The target is a phage integrase from Enterobacterales, or possibly one domain of it: MFVGYFVHIHTIDKVKCRVFILTQLNINQRQRLWALMDTHTRQPLLYPLIYLIDHLALRSSATQSASLQALKFFYEFWHQKHGVTFCFSFYSSNHNPLIAIDELTAFFHYLENTHLYVPALTIRSTTQTTPQRCTNIRHVHSVIRFIRYLINTYISPRYIDGTPKELTRLATQLTGRLSIHKAEFPYSYPFSSDEQWHDP

The starting design is an 82-residue minibinder: GLSEDQKIALNGVKSEFAVAAYASIMLAQAFKYAGEEEARRNFEEIKAIIREKFPEEIAEDLVEALEGFFEQNKPFFNLRRQ

Modelled complex:
């Protein structure tokens, strides 16, 4: 069964170039709010919208735009690779975050390849460290934070007969797998690989 | 109902696209934090503002799109049992 107009429209558009844009909304003279919009539906992307409401809206405008920019790139990557939006994929998978976790390396390669998805694996990912690579790693980290939000929100306790602890164990396991992926994308500092940086 | 800040913000955006973005954010926030009944009351005020800002043809297209978005996606705004 199709879930409403939103999901059905995304399925129909799988072949066309899908355009997502950041829209800045000036609330008053000193407040800015950002939204990640799907230009085909003229509506916000559902999961980035919920993430904005829950986490980003209280952050600075710069943090909002940087986070949503990374999500824009992730949605563009997803659409180039899968022909549908991530919203459709995540909903259709019954909110399985592994579909996103398993794509983080491919997403990084997409960013390194000037935002072009290449199905073949002939391109080496050992490009030189550059300011662009540091920016791309920050985009991956922004997507990782979004996936962590999705795990915490949508791996909600579903009553599975006799195993409410199974859902907690699953969420912990998925968060651990995500942390392993985070470790694969260390921040690069051009002057020192010995930087004493500890993230709690 | 809509707060004074929300009314100012919605009246301050000019394009159909920006209005759609901001109205969707306001409705989702209301549904998530204040409940469906308050979200529907806010939506009536949003529709009135849209109808005031845009020619009838454009306003009704925008209202219809927002209504579809809200009705089709409201189950996803509240992810925990209440």
């Amino acid at each position: 069964m199709f879930v409403g107009y939103f999901v059905h429209i995304h399925t129909i558009d799988k072949v066309k170039c899908r355009v997502f844009i950041l829209t800045q909304l000036n609330i008053n003279q000193r407040q800015r709010l950002w939204a990640l919009m799907d230009t085909h539906t003229r509506q916000p992307l559902l999961y980035p919208l919920i993430y904005l409401i829950d986490h980003l809206a209280l952050r600075s405008s710069a943090t909002q735009s940087a986070s949503l920019q990374a999500l824009k790139f992730f949605y563009e990557f997803w659409h180039q690779k899968h022909g549908v939006t991530f919203c459709f994929s995540f909903y259709s998978s019954n909110h399985n975050p592994l579909i996103a976790i398993d794509e983080l390396t491919a997403f990084f390669h997409y960013l390194e390849n000037t935002h072009l998805y290449v199905p073949a694996l002939t391109i080496r990912s050992t490009t030189q460290t550059t300011p662009q690579r540091c920016t791309n790693i920050r985009h991956v980290h922004s997507v990782i934070r979004f996936i962590r939000y999705l795990i915490n929100t949508y791996i909600s306790p579903r009553y599975i007969d006799g195993t409410p602890k199974e859902l907690t164990r699953l969420a912990t396991q998925l968060t651990g797998r995500l942390s392993i992926h985070k470790a694969e994308f260390p921040y690069s500092y051009p002057f020192s690989s010995d930087e004493q940086w500890h993230d709690p | 109902g809509l707060s004074e800040d929300q009314k100012i913000a919605l009246n301050g955006v000019k394009s159909e696209f920006a209005v759609a973005a901001y109205a969707s954010i306001m409705l989702a926030q209301a549904f998530k934090y204040a409940g469906e009944e308050e979200a529907r009351r806010n939506f009536e005020e949003i529709k009135a503002i849209i109808r005031e800002k845009f020619p009838e043809e454009i306003a009704e297209d925008l209202v219809e799109a927002l209504e579809g978005f809200f009705e089709q996606n409201k189950p996803f705004f509240n992810l925990r049992r209440q």

The site spans strands and helices of the target. Its strands offer a hydrophobic surface made of I21, L25, I27, L33 and M37, which continues onto helical L46, L49, I50, L52 and I53. Target R42 and D54 add charge. The binder lays helix 2 across this surface, while its helix 4 meets the region around target Q43, L46 and I50.

All structures and binding outcomes here are computed predictions, not measurements. Each step makes one or more edits to the reference, the best binder so far, and is judged against it.

## Step 1: A21M

Binder A21, in helix 2, rests against target L25 and M37. What happens to binding when it becomes methionine?

Prediction: Binding probably deteriorates. The variant has no reliable modelled pose, but a likely explanation is that alanine fits a space too shallow for a long side chain.

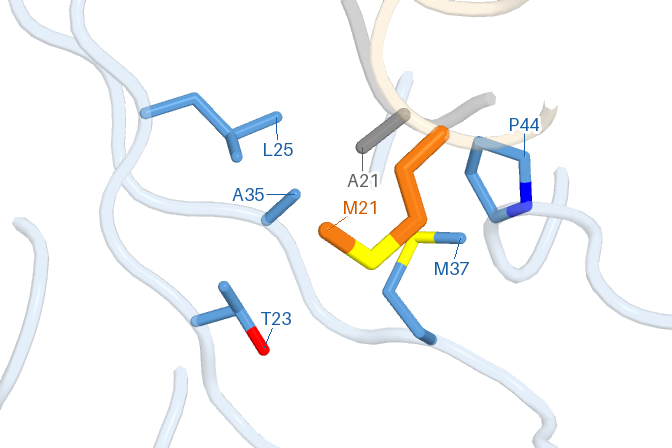
A21M beside target L25 and M37, with the old side chain in gray, the new one in orange and target residues in blue. Each close-up shows one of several predicted models, with close polar atoms joined by dashes; the text follows the consensus of the predictions, so the two can differ.

## Step 2: K32E

Further along helix 2, binder K32 lies against target D54 and forms a salt bridge with it. Does K32E hurt binding?

Prediction: Yes, binding is expected to suffer. No convincing complex emerges. Reversing the charge presumably replaces an attraction with repulsion between two acidic groups.

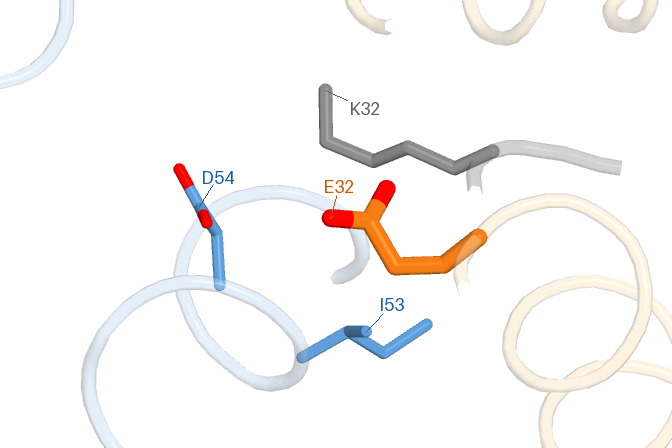
K32E with target I53 and D54.

## Step 3: A21F

A21F puts an aromatic ring where the binder's alanine meets target L25 and M37. True or false: this changes binding very little.

Prediction: False; modelled binding deteriorates sharply. The binder's placement is uncertain. Rigid, bulky phenylalanine fares worse than flexible methionine, as expected if there is little room against the target's strands.

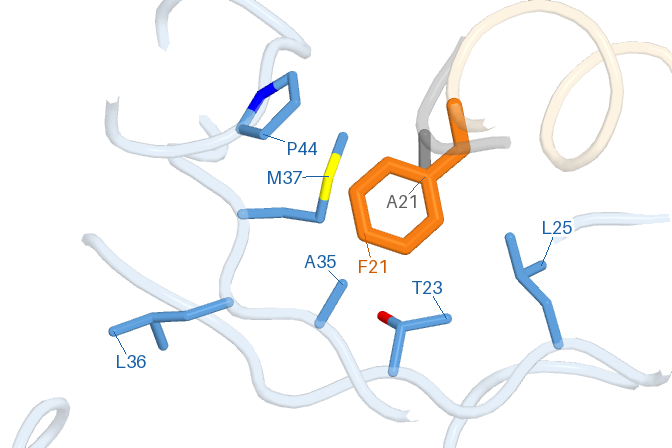
A21F among target T23, L25, A35, M37 and P44.

## Step 4: V13L

Binder V13 sits in the loop before helix 2 and makes no lasting contact with the target. What does V13L do to binding?

Prediction: Binding probably improves a great deal, and V13L joins the reference. Leucine has no consistent target partner either, so contacts don't explain the gain. It might help the loop settle into a shape that positions helix 2 well.

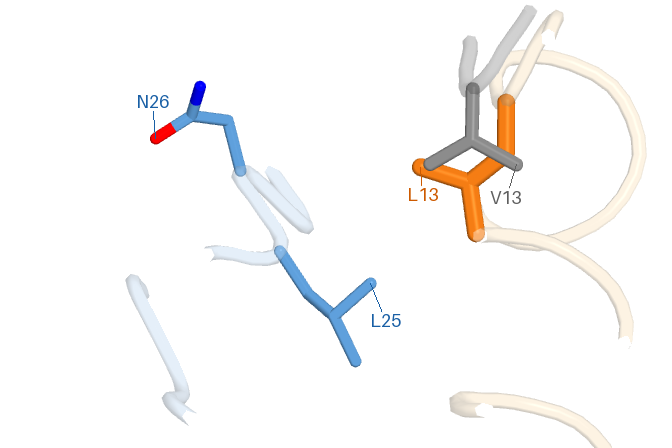
V13L with target L25 and N26.

## Step 5: E16W/A21I/Q82K

In this reference, binder E16 in helix 2 and Q82 at the chain's end have no regular target partners, while A21 still meets target L25 and M37. Would E16W/A21I/Q82K weaken binding?

Prediction: Yes, the computed loss is large. There is no dependable pose to inspect. Crowding by isoleucine would match the earlier edits at position 21, though the other changes may share the blame.

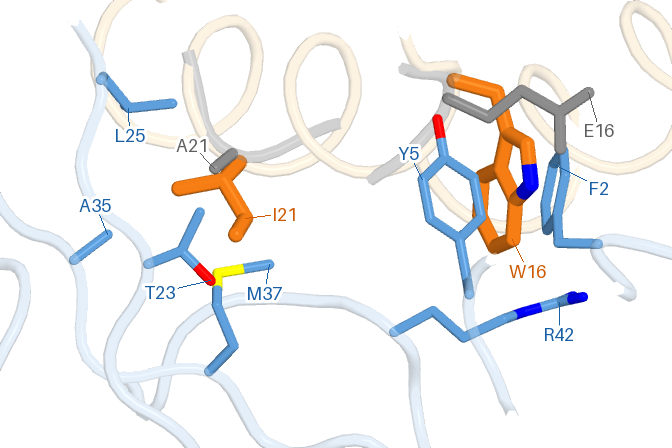
A21I and E16W with target Y5, L25, M37 and R42.

## Step 6: F17Y

Binder F17, in helix 2, nestles against target I21, M37, T39 and R42. True or false: adding a hydroxyl with F17Y makes little difference to binding.

Prediction: True; expected binding stays level, and the reference keeps F17. Tyrosine touches the same residues, suggesting that the shared ring is what matters. Elsewhere, binder A65 and L66 pick up target Q43, while binder A28 and K32 lose their packing against target L49 and D54, respectively.

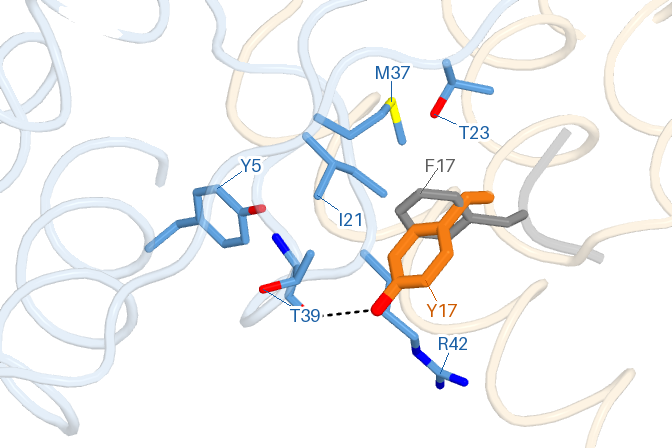
F17Y among target I21, M37, T39 and R42.

## Step 7: P75I

Binder P75 lies in helix 4 without consistently touching the target. How does binding respond to P75I?

Prediction: Binding probably deteriorates badly. Isoleucine only grazes target Y91, and the binder shifts. Binder F76 gains target Y47, and binder R80 reaches target D54 and T153, but helix 2 loses its packing against target I21 and L52 and a hydrogen bond to D54. The edit may reshape helix 4 at the expense of helix 2.

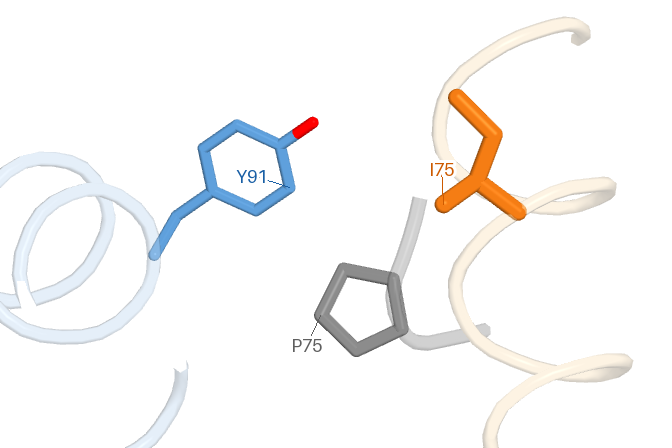
P75I with target Y91.

## Step 8: S15D/F17Y/R80M

Binder S15, in the loop, and R80, in helix 4, lack stable target contacts, whereas F17 meets target I21, M37, T39 and R42. Is S15D/F17Y/R80M harmful to binding?

Prediction: Yes, binding likely suffers. Binder D15 stays unengaged, M80 reaches target I50, and Y17 gains a hydrogen bond to the backbone of target T39 but loses target M37. The pose moves, and helix 2 gives up contacts with target L49 and D54. Since F17Y alone is about neutral, the cost plausibly comes from the other edits or the combination.

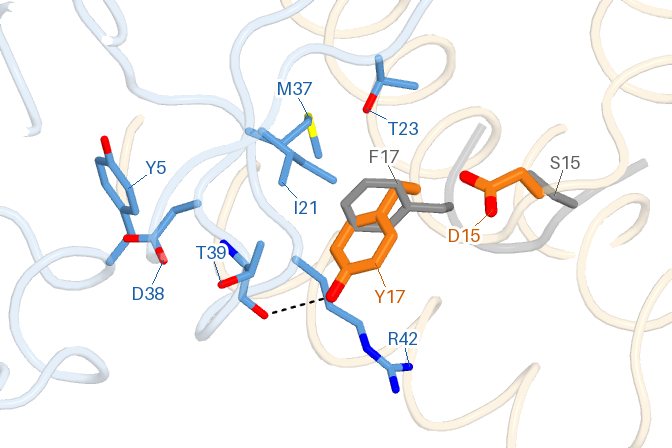
F17Y and S15D with target I21, M37, T39 and R42.

## Step 9: E16Y/A20K/Q82E

Binder A20, in helix 2, just brushes target R42 and Q43, while binder E16 and Q82 have no firm partners. True or false: E16Y/A20K/Q82E leaves binding much as it is.

Prediction: False; computed binding falls steeply. No clear pose results. Lysine could bring unwelcome bulk and positive charge next to target R42, but its effect cannot be separated from the rest.

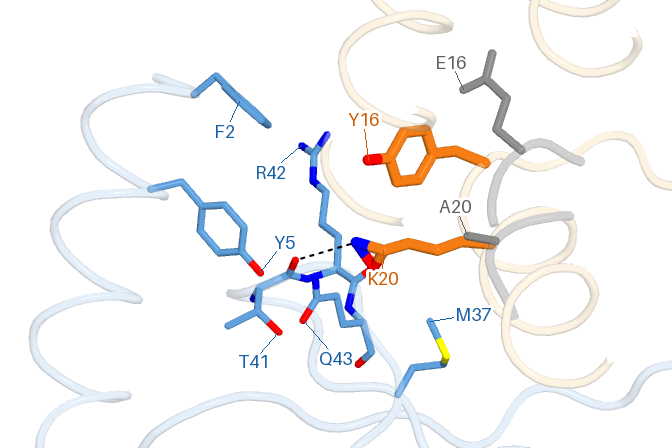
A20K and E16Y with target Y5, R42 and Q43.

## Step 10: Y22L

Binder Y22, in helix 2, lies over target L25 and I27. What happens to binding with Y22L?

Prediction: Binding probably becomes much weaker. Leucine keeps the same partners, and binder A28 loses target L49. So small a change in contacts hardly explains the drop. Perhaps a broad ring covers this stretch of strand better than a branched side chain can.

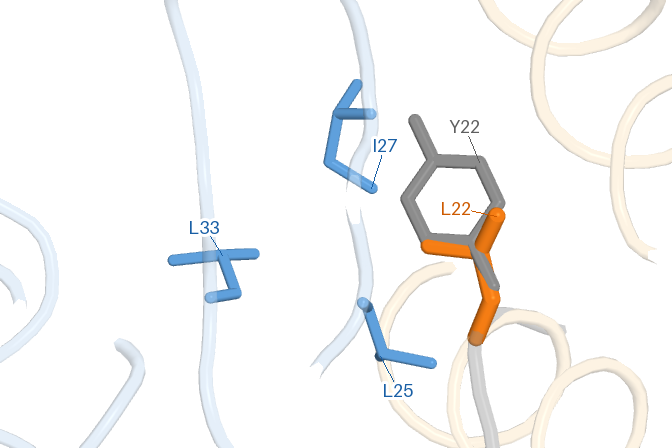
Y22L with target L25, I27 and L33.

## Step 11: S15L/D61W/Q72N

In helix 4, binder D61 lightly touches target R42. Binder Q72, in the same helix, and S15, in the loop, hold no persistent target contacts in the reference. Does S15L/D61W/Q72N cost any binding?

Prediction: Yes, binding is expected to suffer greatly. Without a trustworthy pose, the cause stays open. Exchanging an acid near target R42 for a large aromatic group is one candidate.

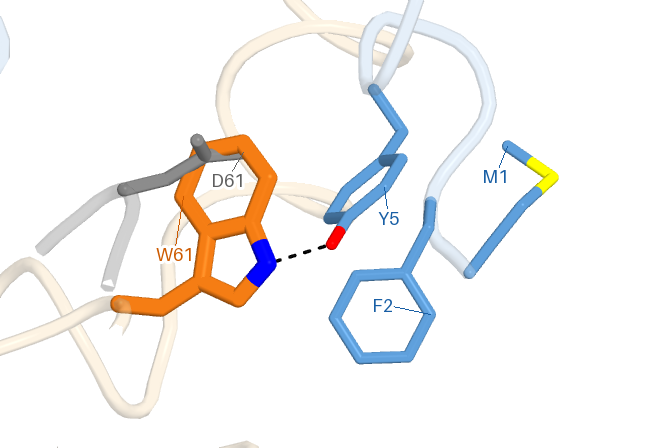
D61W with target M1, F2 and Y5.

## Step 12: L79F

Binder L79, late in helix 4, has no sustained target contact in the reference. True or false: L79F has little effect on binding.

Prediction: False; modelled binding deteriorates. Phenylalanine reaches target I50, but binder A28 leaves target L49 and binder Y33 loses its hydrogen bond to target D54. These losses may not be the cause, but an added hydrophobic contact evidently guarantees nothing.

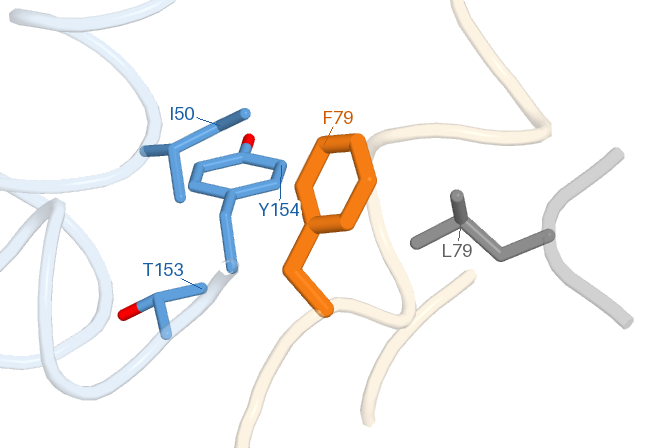
L79F with target I50, T153 and Y154.

## Step 13: I25L

Binder I25, in the middle of helix 2, fits against target L33 and L52. What happens to binding when I25L moves the side chain's branch point?

Prediction: Binding probably deteriorates severely. The leucine touches target I53 in place of L33 and L52, and binder A28 loses target L49. The two isomers are similarly hydrophobic, so shape is the likely issue.

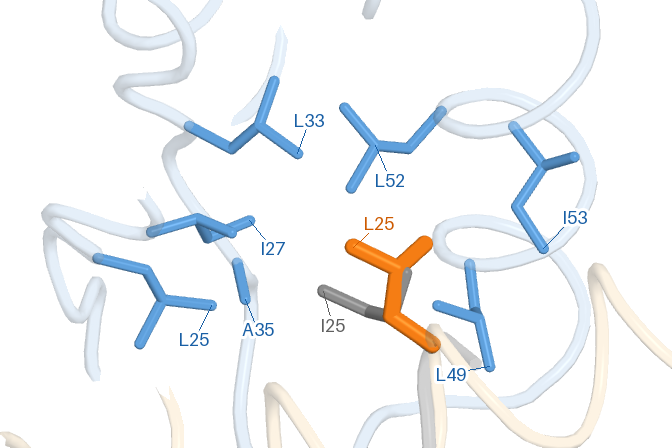
I25L among target L33, L49, L52 and I53.

## Step 14: A20Q/A28K/L66F

On helix 2, binder A20 skims target R42 and Q43, and binder A28 sits against target L49. On helix 4, binder L66 grazes target Q43. Would A20Q/A28K/L66F hurt binding?

Prediction: Yes, binding likely suffers heavily. The variant cannot be placed with confidence. Every edit adds bulk, and A28K puts a charge beside a hydrophobic residue, so crowding or charge burial could be responsible.

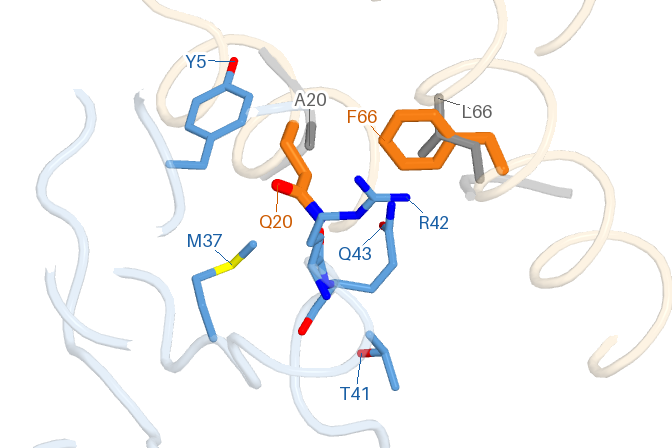
A20Q and L66F with target M37, R42 and Q43.

## Step 15: R80W

Binder R80, near the end of helix 4, has no regular partner on the target. True or false: R80W changes binding very little.

Prediction: False; computed binding improves, and R80W joins V13L in the reference. Tryptophan lies against target I50, I53 and D54 and hydrogen bonds to D54. Its broad ring and NH donor seem suited to a hydrophobic patch bordered by an acid. That apparently outweighs the loss of binder A28 and K32 packing and of the hydrogen bond from binder Y33 to target D54.

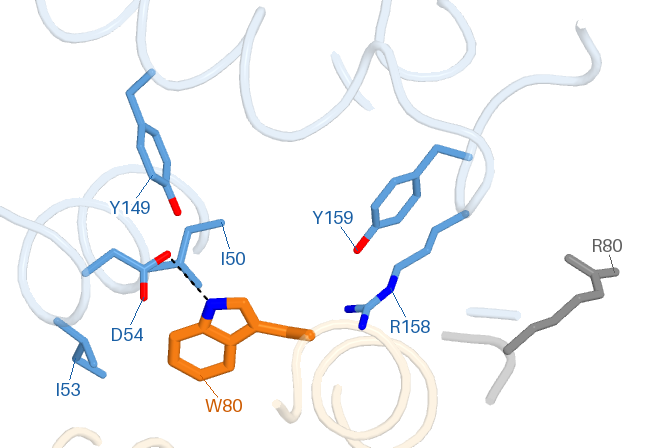
R80W with target I50, I53 and D54.

## Step 16: L13P/Y22L/I25K

Binder L13 now brushes target L25 and N26. Binder Y22 covers target L25 and I27, and binder I25 meets target L33 and L52. How does binding fare with L13P/Y22L/I25K?

Prediction: Binding probably drops a long way. The proline makes no lasting contact, the leucine keeps tyrosine's partners, and the lysine retains target L33 but trades L52 for I53. Binder F76 also moves from target I50 and Y154 to Y91 and H95. Y22L is damaging alone, and a charge at position 25 plausibly adds to the harm.

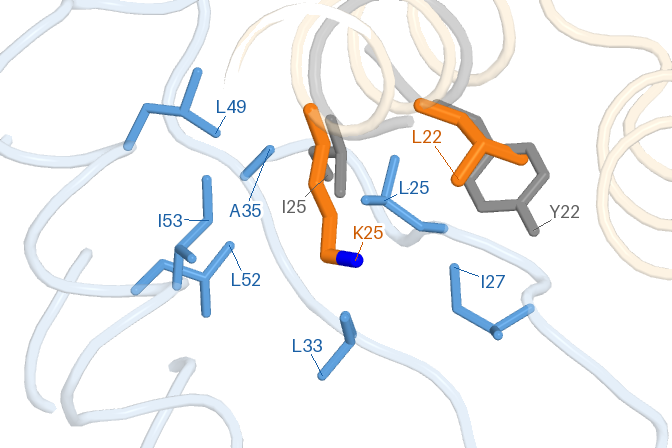
I25K and Y22L with target L25, I27, L33, L52 and I53.

## Step 17: D61E/P75V/F76M

These edits all lie in helix 4. Binder D61 and P75 have no stable target contacts in the reference, while F76 touches target L46, Y47, I50 and Y154. Does D61E/P75V/F76M hurt binding?

Prediction: No, it is expected to help, and all three edits enter the reference. Binder E61 forms a salt bridge with target R42, while V75 stays unengaged. Binder M76 keeps target L46, Y47 and Y154, gives up I50, and adds Y91, H95 and Y159.

Glutamate's longer reach and methionine's flexibility could both contribute, but neither is tested alone. Despite the P75I result, proline is dispensable in this combination.

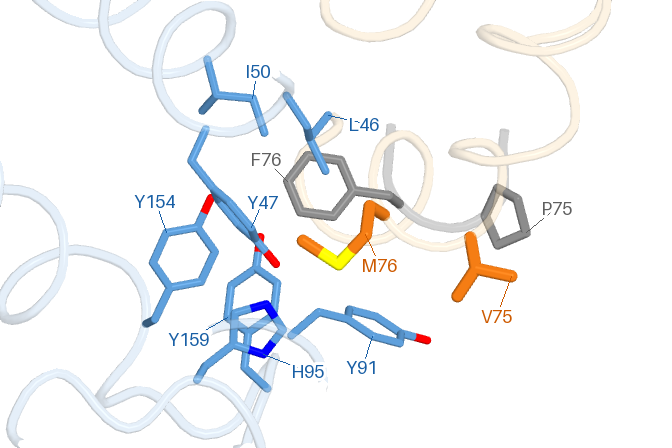
F76M and P75V with target L46, Y47, Y91, H95, Y154 and Y159.

## Step 18: A21L/K32L/L62F

Binder A21 rests on target L25 and M37, binder K32 pairs with target D54, and binder L62, in helix 4, just reaches target R42. True or false: A21L/K32L/L62F barely alters binding.

Prediction: False; modelled binding is far weaker. No reliable pose emerges. Enlarging position 21 and removing the positive charge at 32 both echo earlier losses, though their shares here are unknown.

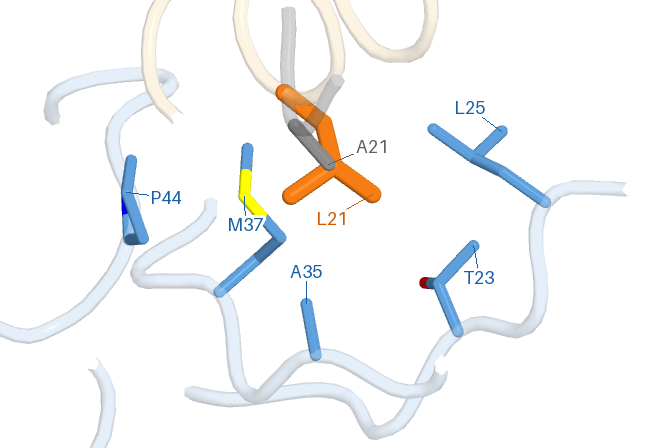
A21L among target T23, L25, A35, M37 and P44.

## What this target wants

The best design overall comes from step 17. It carries V13L/D61E/P75V/F76M/R80W and is predicted to bind far better than the start, with a confidently modelled interface.

Its sequence is: GLSEDQKIALNGLKSEFAVAAYASIMLAQAFKYAGEEEARRNFEEIKAIIREKFPEEIAEELVEALEGFFEQNKVMFNLWRQ

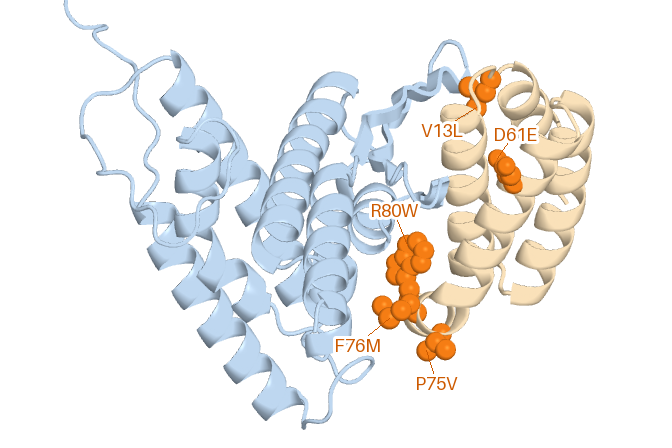
The whole final complex, with the target in pale blue, the binder in pale orange and side chains that differ from the start as orange spheres.

The predictions favor a closely fitted hydrophobic face on binder helix 2. That means an aromatic ring at 17, a small alanine at 21, tyrosine at 22 over target L25 and I27, and isoleucine at 25 against target L33 and L52. Leucine beats valine at loop position 13, for reasons the contacts leave unclear.

On helix 4, binder F69, N73 and F77 cover the region around target P44, L46 and L49. The predictions favor tryptophan at 80 against target I50, I53 and D54, and support methionine at 76, among the target's aromatic residues, as part of a combination. Complementary charges complete the modelled interface, with binder E16 and E61 facing target R42 and binder K32 facing target D54.

The predictions argue against bulk at binder position 21, an acid at 32, leucine at 22 or 25, isoleucine at 75 and phenylalanine at 79. Large or charged side chains at 20 and 28 also look risky, though that evidence comes only from combined edits.